The target was the TubC N-terminal docking domain-containing protein from a Peptococcaceae bacterium, and the binder was a nanobody.

Target sequence: MLAHELLNRLKKAGCEVRVDGETIKVRGGALTDDLRQAIRQNKPHLLAYLQEQAINTLLIKTHNRIKPCQFTKEPLTWAVEHDRRDISYALFEAEVNFSGAVLGKRIDEASHWADRLAAAWERLYASSRAVS

Starting nanobody: QVQLVESGGGSAQPGGSLRLSCAVSGSISSIKAAGWFRQAPGKQRELVARIYSPGSFTNYADSVKGRFTISRDNGWNTVYLQSNSLKPEDSAVYYCNVGRNYFLPGPDGFYWGQGTQVTVSS

Computed backbone of the complex, before any changes:
């Protein structure tokens, strides 16, 4: 059974499903013995699928948080011109570490670096626009 | 060095379909994401869809979910947007984008195409 098919069956049964480290958490709903068995039989694939969905949610949330500024170089140019390369380095550190966490499927770490990236970008963007 | 060329735009009737293509030429390594954005007159450029390097992670604007599908070939030479069930509010210039980072411009910035017009009659 494909992981997305199993997840759809769990959702149709009214279950909430999430990943917590290497554990799949299922709450509520009509969790029948057949569904429990399907989870056990497909755990590695379901876990990988949920981790990928959690990463996608982080990507969407982070893009929406920095949406007005993410596709311009003006704030980064401002940082160089105003001797604020410390912020630029923090942003690229967060980007690199987020990428590493994604490759390692480490959701909590990816969330941490996404939050740091978005917060730093918001501060830089606001600063660069206030001066210009 | 890197060039993006959008094609497949044009006019459509409501409910119709268009398939947009973005040809990526030149040397680019380590692409992490590609996307389609659109800008209607008087509006800010908005995300339509993105696709990410690890696996097949995709992100869609709420306004296009279920109607639009982003895809790519294995080598990131072409990025596609299948646009179904078109509505007049989908009318915009559509821009393709690729990048070596998820969020930030790389040292060379983001690579953008020149855009392709989509017009859906009202």
């Amino acid at each position: 059974m494909l992981a997305h098919e199993l997840l759809n069956r769990l959702k149709k049964a009214g279950c909430e499903v999430r990943v917590d480290g290497e554990t799949i958490k299922v709450r509520g709903g009509a969790l029948t013995d057949d569904l429990r068995q399907a989870i056990r039989q497909n755990k590695p694939h379901l876990l990988a699928y949920l981790q990928e969905q959690a990463i996608n949610t982080l990507l969407i949330k982070t893009h929406n948080r920095i949406k007005p500024c993410q596709f311009t170089k003006e704030p980064l140019t401002w940082a160089v011109e105003h001797d604020r390369r410390d912020i630029s380095y923090a942003l690229f550190e967060a980007e690199v570490n987020f990428s590493g966490a994604v490759l390692g499927k480490r959701i909590d770490e990816a969330s941490h670096w996404a939050d740091r990236l978005a917060a730093a970008w918001e501060r830089l963007y606001a600063s660069s626009r206030a001066v210009s | 060095q890197v060039q993006l060329v959008e094609s497949g735009g044009g006019s459509a009737q409501p409910g119709g379909s268009l398939r947009l293509s973005c040809a990526v030429s030149g040397s680019i390594s380590s692409i992490k994401a590609a996307g389609w954005f659109r800008q209607a007159p008087g509006k800010q450029r908005e995300l339509v869809a993105r696709i990410y390097s690890p696996g097949s992670f995709t992100n869609y604007a709420d306004s296009v979910k279920g109607r639009f599908t982003i895809s790519r070939d294995n080598g990131w030479n072409t990025v596609y947007l299948q646009s179904n069930s078109l509505k007049p509010e989908d009318s915009a210039v559509y821009y393709c984008n690729v990048g070596r980072n998820y969020f930030l411009p790389g040292p060379d910035g983001f690579y953008w195409g020149q855009g392709t017009q989509v017009t859906v009659s009202s």

The site was mostly helical, formed by the target's Q51 to C69 stretch, its L91 to L103 stretch, L117 and W121, with a loop around F71 at one edge. Numbering runs sequentially along each chain and follows no antibody scheme. All structures and binding outcomes here are predictions from a model, and none was measured. Each mutant was built on the template, the best design up to that point, and its swaps were kept only if it beat that template.

## Mutant 1: F57Y, N101D, Y102E

In CDR2, F57 lay against target E52, I55 and N56. In CDR3, N101 touched target E95, while Y102 contacted target L59, F98 and S99 and hydrogen-bonded to E95 through its backbone. Against the template, predicted binding was far worse. No reliable pose emerged. Two new carboxylates near E95 may have been repelled.

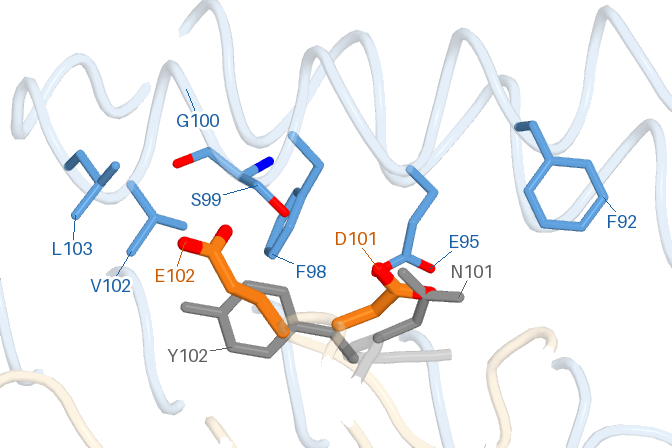
Y102E and N101D overlaid on the template's pose near target E95 and F98, with old side chains gray, new ones orange and target residues blue. Each close-up shows one of several predicted models, with close polar atoms joined by dashes; a bond that most other predictions lack is treated as absent in the text.

## Mutant 2: Y52R, Y102E, F110H

Y52 in CDR2 touched target L59 and hydrogen-bonded to H63. In CDR3, Y102 also met target L59, and F110 rested on target Q70. The mutant lost a great deal of predicted affinity and could not be placed with confidence. Putting charges on both rings around the hydrophobic L59 was a plausible cause.

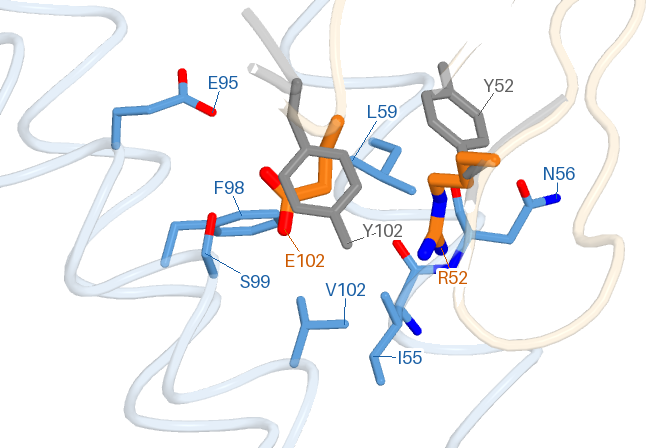
Y102E and Y52R overlaid on the template's pose near target L59, E95 and F98.

## Mutant 3: K32G, F103I

K32 in CDR1 only grazed target S99, whereas F103 in CDR3 sat among target L59, T62, H63, I66, F98 and L117. Modelled binding was much weaker than the template's, with no dependable pose. I suspect the shorter, branched isoleucine could not fill that pocket, although the glycine might also have unsettled CDR1.

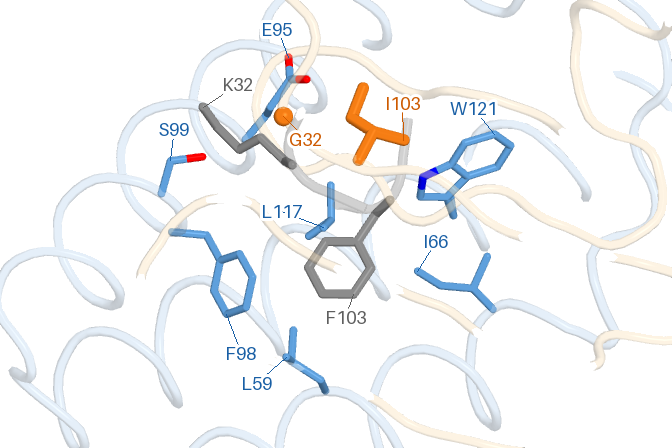
F103I and K32G, with target L59, I66, F98 and S99.

## Mutant 4: Y52I, F103W

These swaps changed Y52, the partner of target H63, and F103, in the pocket next to it. The prediction fell far below the template and gave no trustworthy pose. Isoleucine cannot make the tyrosine's hydrogen bond, and tryptophan may have been too large for the pocket.

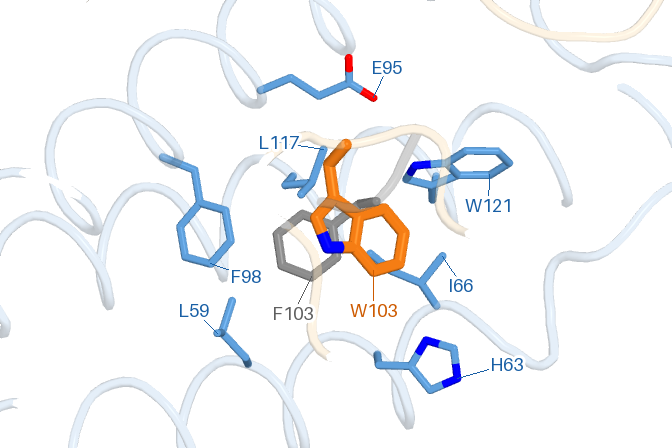
F103W among target L59, H63, I66 and F98.

## Mutant 5: G55S, F57S

Within CDR2, G55 had no steady contact, and F57 covered target E52, I55 and N56. The mutant gained a great deal of predicted affinity and became the template.

The pose shifted. S55 touched target E52 and hydrogen-bonded to N56, which S57 also contacted. Framework L47 reached target F71, the binder's N59 met target H63, and its Y102 met target V102. Small hydroxyl side chains may have let the loop settle on this polar stretch of helix, though the swaps were not tested separately.

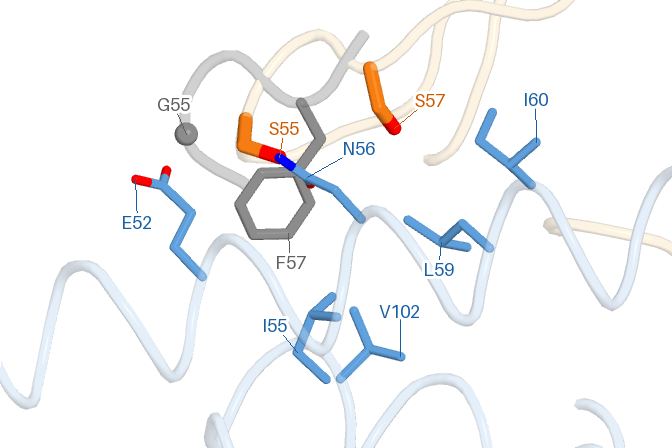
F57S and G55S beside target E52, I55 and N56.

## Mutant 6: I28T, T58A, N59A

I28 in CDR1 made no lasting contact. In CDR2, T58 brushed target I60, and N59 hydrogen-bonded to target H63 and N64. Computed binding was stronger than the template's, and all three swaps were carried forward.

T28 stayed clear of the target, A58 still brushed I60, and A59 leaned on H63. The asparagine's hydrogen bonds were apparently dispensable, but the contacts did not explain the gain.

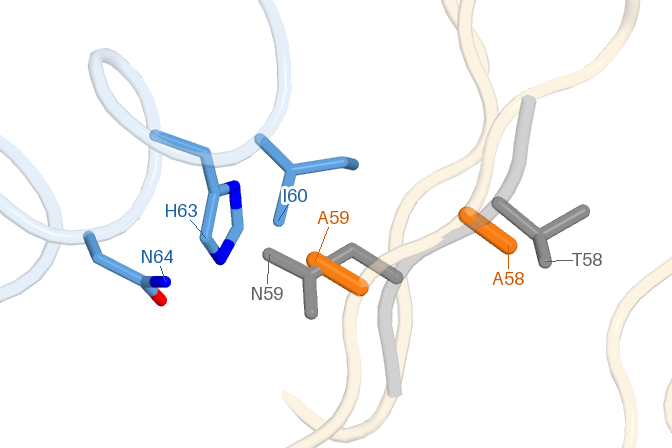
N59A and T58A near target I60, H63 and N64.

## Mutant 7: S55Y, P105R

S55 touched target E52 and hydrogen-bonded to N56, while P105 in CDR3 lay against target T72, K73, L76 and W121. The pair outranked the template in predicted binding and replaced it.

Y55 spread across target E52, I55 and N56, the patch F57 once covered, and R105 lay against target C69. The binder's L104 picked up target P75 and its P107 target E74, while F103 lost a backbone hydrogen bond to target W121. The ring's broader coverage, a rearranged CDR3, or both could have been responsible.

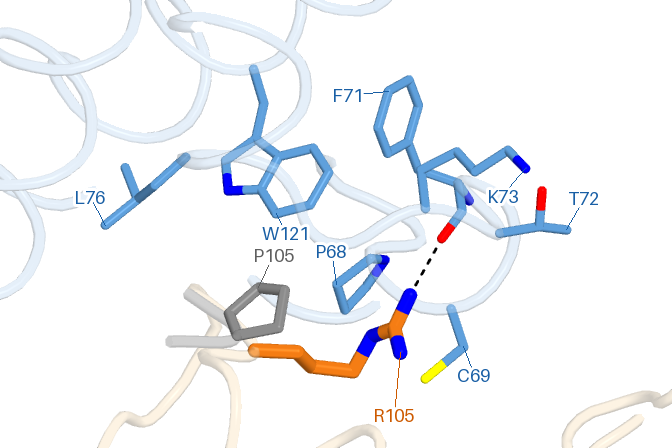
P105R with target C69, T72, K73 and W121.

## Mutant 8: A59T, F103N

A59 rested on target H63, and F103 filled the pocket lined by target L59, I66, F98 and L117. Predicted affinity dropped sharply, and no convincing pose was found. A small polar amide would probably leave those hydrophobic walls poorly covered, and threonine may have crowded H63.

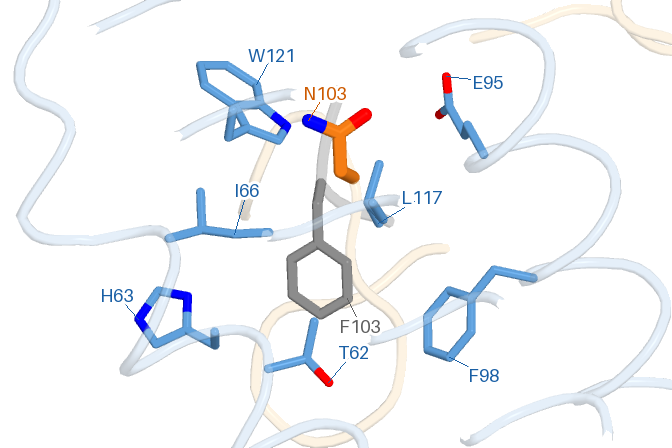
F103N among target H63, I66, F98 and L117.

## Mutant 9: S57Y, Y102I

S57 hydrogen-bonded to target N56 and touched I60, while Y102 covered target L59, F98, S99 and V102. The modelled interaction was far weaker than the template's, and its geometry was uncertain. A ring at 57 may have competed with the binder's Y55 for space, and isoleucine at 102 kept hydrophobicity but gave up the broad aromatic face.

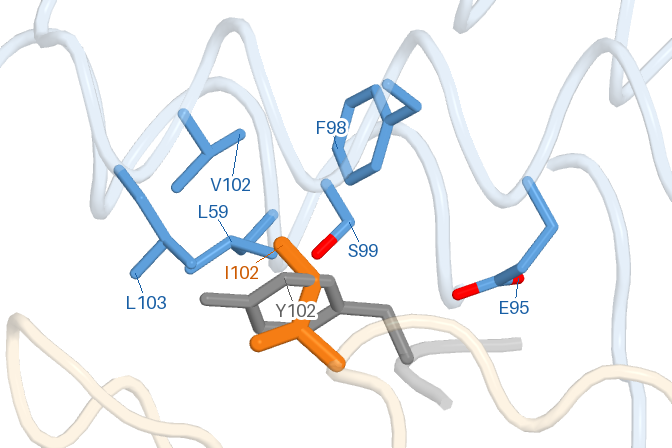
Y102I overlaid on the template's pose near target L59, F98, S99 and V102.

## Mutant 10: K32L, Y55H, S57N

K32 skimmed target S99 and L103, Y55 covered target E52, I55 and N56, and S57 hydrogen-bonded to N56. Relative to the template, the predicted result was far worse.

L32 met target L103 and H55 hydrogen-bonded to target E52, but H55 no longer reached I55 or N56. N57 touched N56 without the serine's hydrogen bond. In CDR3, R105 traded target C69 for a hydrogen bond to the K73 backbone, and P107 left target E74. The new contacts seemingly did not repay the lost ones.

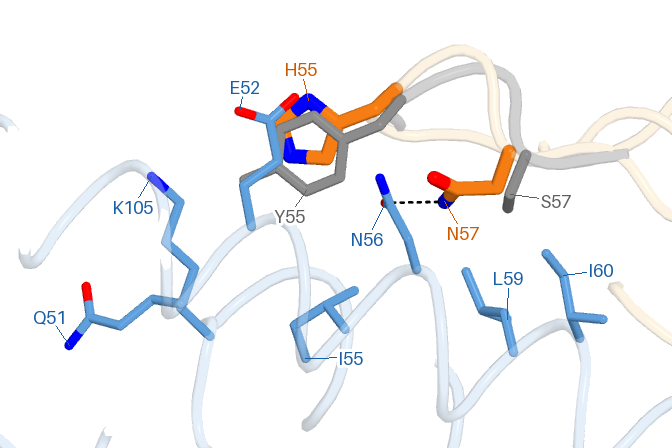
Y55H and S57N beside target E52, I55 and N56.

## Mutant 11: Y55R, L104Y

Y55 lay across target E52, I55 and N56. L104 in CDR3 nestled among target P75, L76, L91, F92 and E95. This variant gave up much of its predicted affinity.

R55 formed a salt bridge with target E52 but left I55 and N56, and Y104 lost target P75 and L76. The binder's F37, L47 and R105 all let go of target C69, although F103 regained its hydrogen bond to target W121. An exposed salt bridge was probably poor compensation for so much packing.

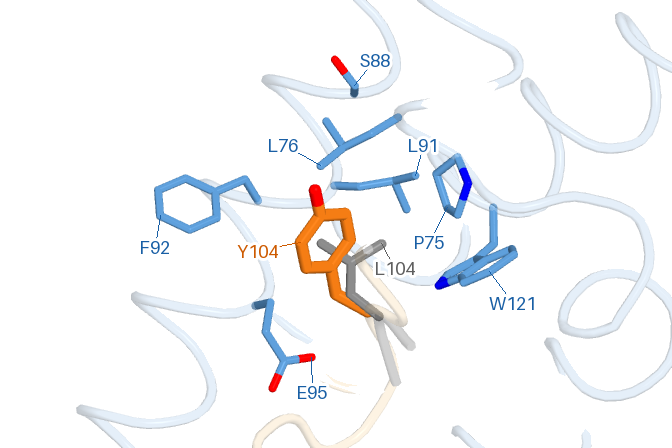
L104Y among target P75, L76, L91 and F92.

## Mutant 12: Y55M, Y102R, L104I

Y55 covered the patch around target I55, Y102 lay on target L59 and F98, and L104 touched target L91 and F92. Computed binding was much weaker than for the template, and the model settled on no pose. Two rings disappeared together, and arginine likely suited the largely nonpolar surface under position 102 poorly.

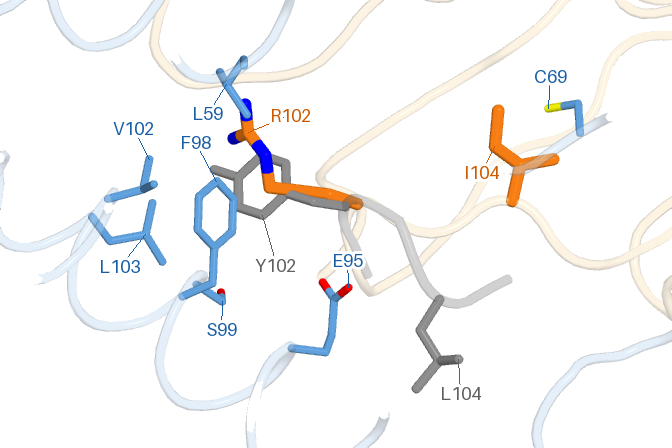
Y102R and L104I overlaid on the template's pose near target L59, E95 and F98.

## Mutant 13: R50I, A58L

In CDR2, R50 leaned on target H63 and A58 lightly touched target I60. The prediction ranked this pair far behind the template.

The pose moved, leaving I50 just grazing target I60 and L58 with a backbone hydrogen bond to target N56. The binder's L47 went from target C69 to H63, A59 met target I60, and R105 formed a salt bridge with target E95. Y52 lost its hold on H63 entirely, so R50 may have helped keep the loop in register.

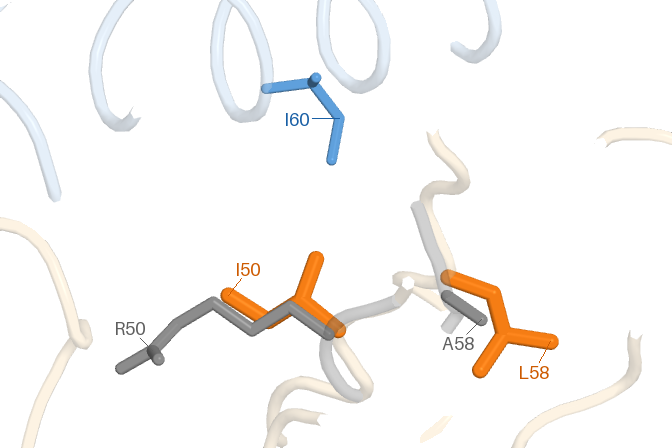
R50I and A58L near target I60, with the old binder overlaid on the new pose.

## Mutant 14: Y52K, Y102H

Y52 and Y102 both touched target L59, with Y52 also hydrogen-bonded to target H63. The expected affinity fell steeply, and no credible pose remained. Lysine lacks the ring and histidine is smaller and more polar than tyrosine, so L59 probably lost cover from both sides.

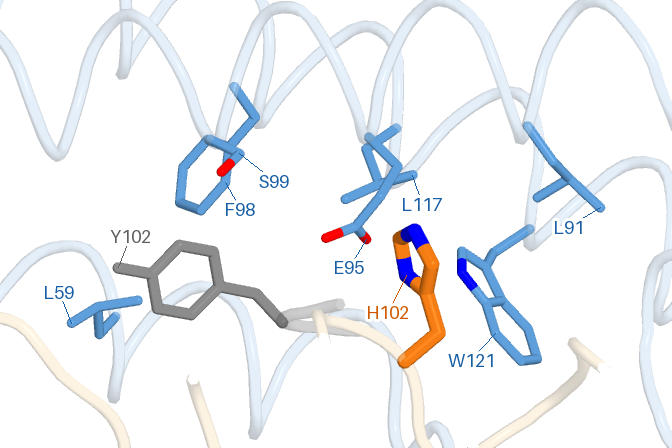
Y102H overlaid on the template's pose near target L59, E95 and F98.

## Mutant 15: Y52W, Y102E, P107T

Y52 held target L59 and H63, Y102 lay on the patch around target F98, and P107 in CDR3 touched target E74. The variant was predicted to bind far more weakly than the template, with no well-defined pose. Glutamate near target E95 was again a suspect, though tryptophan also removed the hydroxyl at 52.

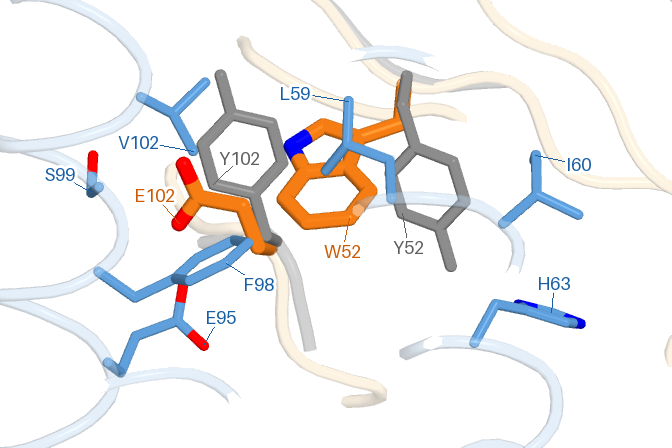
Y52W and Y102E overlaid on the template's pose near target L59, H63 and E95.

## Mutant 16: R50K, N101L, Y102H

R50 contacted target H63, N101 contacted target E95, and Y102 lay over target F98 and its neighbours. The computed comparison with the template was heavily unfavorable, and the placement unreliable. Y102H was shared with mutant 14, but a leucine beside the charged E95 could also have hurt.

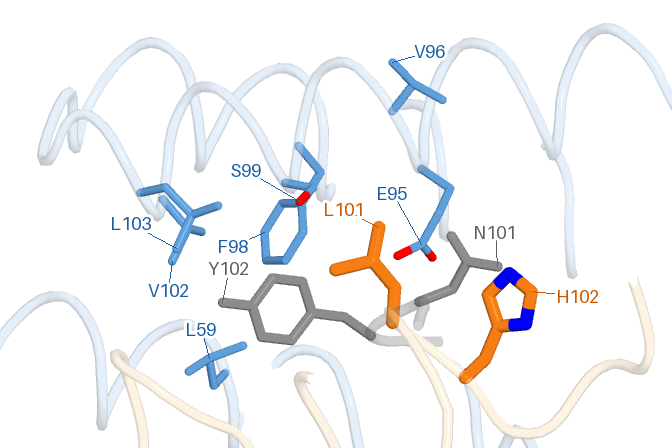
Y102H and N101L overlaid on the template's pose near target E95, F98 and S99.

## Mutant 17: S57I, R105I

S57 hydrogen-bonded to target N56, and R105 rested against target C69. The mutant suffered a large loss of predicted affinity and had no firm pose. Isoleucine added bulk and removed the hydroxyl at 57, and at 105 its branching may have altered the loop's path.

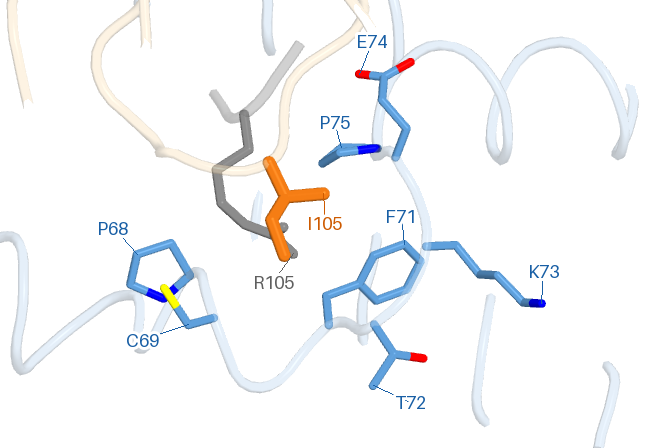
R105I overlaid on the template's pose near target C69, F71 and K73.

## Mutant 18: A59P, F103E

A59 touched target H63, and F103 occupied the hydrophobic pocket, its backbone hydrogen-bonded to target E95. Modelled binding was far weaker than the template's, and no pose could be trusted. Burying a carboxylate near E95 should be costly, and proline may have distorted the strand leaving CDR2.

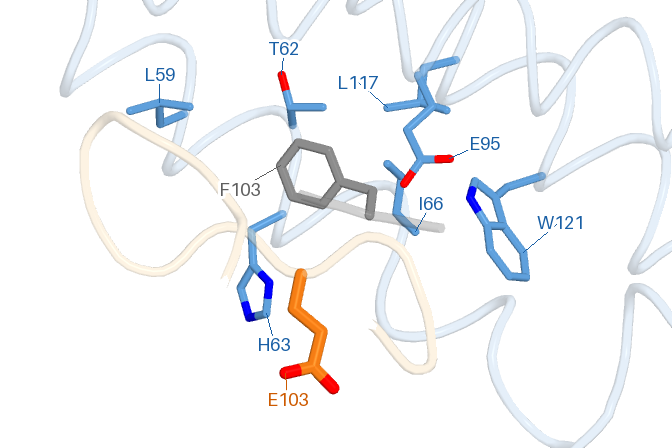
F103E among target L59, I66, E95 and L117.

## The final design and what the target wants

The best design was mutant 7, which differed from the start by I28T, G55Y, F57S, T58A, N59A and P105R. It was predicted to bind far better than the starting nanobody, with a confidently modelled interface.

Final nanobody: QVQLVESGGGSAQPGGSLRLSCAVSGSTSSIKAAGWFRQAPGKQRELVARIYSPYSSAAYADSVKGRFTISRDNGWNTVYLQSNSLKPEDSAVYYCNVGRNYFLRGPDGFYWGQGTQVTVSS

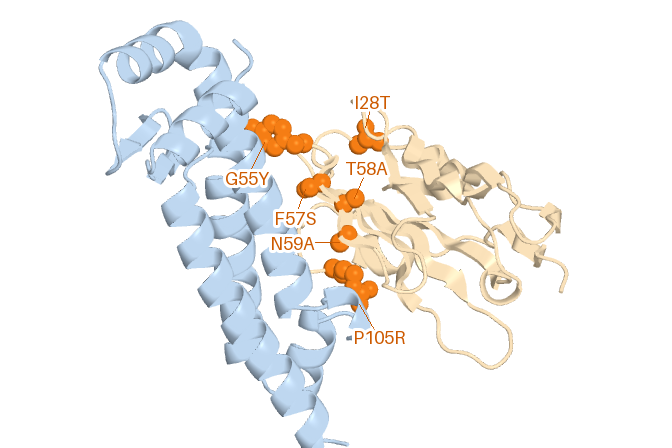
The final complex, with the target pale blue, the binder pale orange and side chains that differ from the start as orange spheres.

The predictions favored a hydrophobic CDR3 tip: tyrosine at 102 over target L59, F98 and V102, phenylalanine at 103 in the pocket formed with I66 and L117, and leucine at 104 between target L76 and F92. All three hydrogen-bonded to target E95 through their backbones. Every mutant that altered one of them fared far worse, even with similar side chains, although each carried other swaps too.

In CDR2, the predictions favored R50 and Y52 against target H63, a tyrosine at 55 spanning target E52, I55 and N56, a small serine at 57 hydrogen-bonded to N56, and alanines at 58 and 59. At the edge, the binder's F37, L47 and R105 gathered around target C69, while P107 and F110 lay on the adjoining loop.

On these predictions, I would avoid charged or small polar side chains at 102 and 103, bulk at 57, and trading broad packing for a single hydrogen bond or salt bridge to target E52.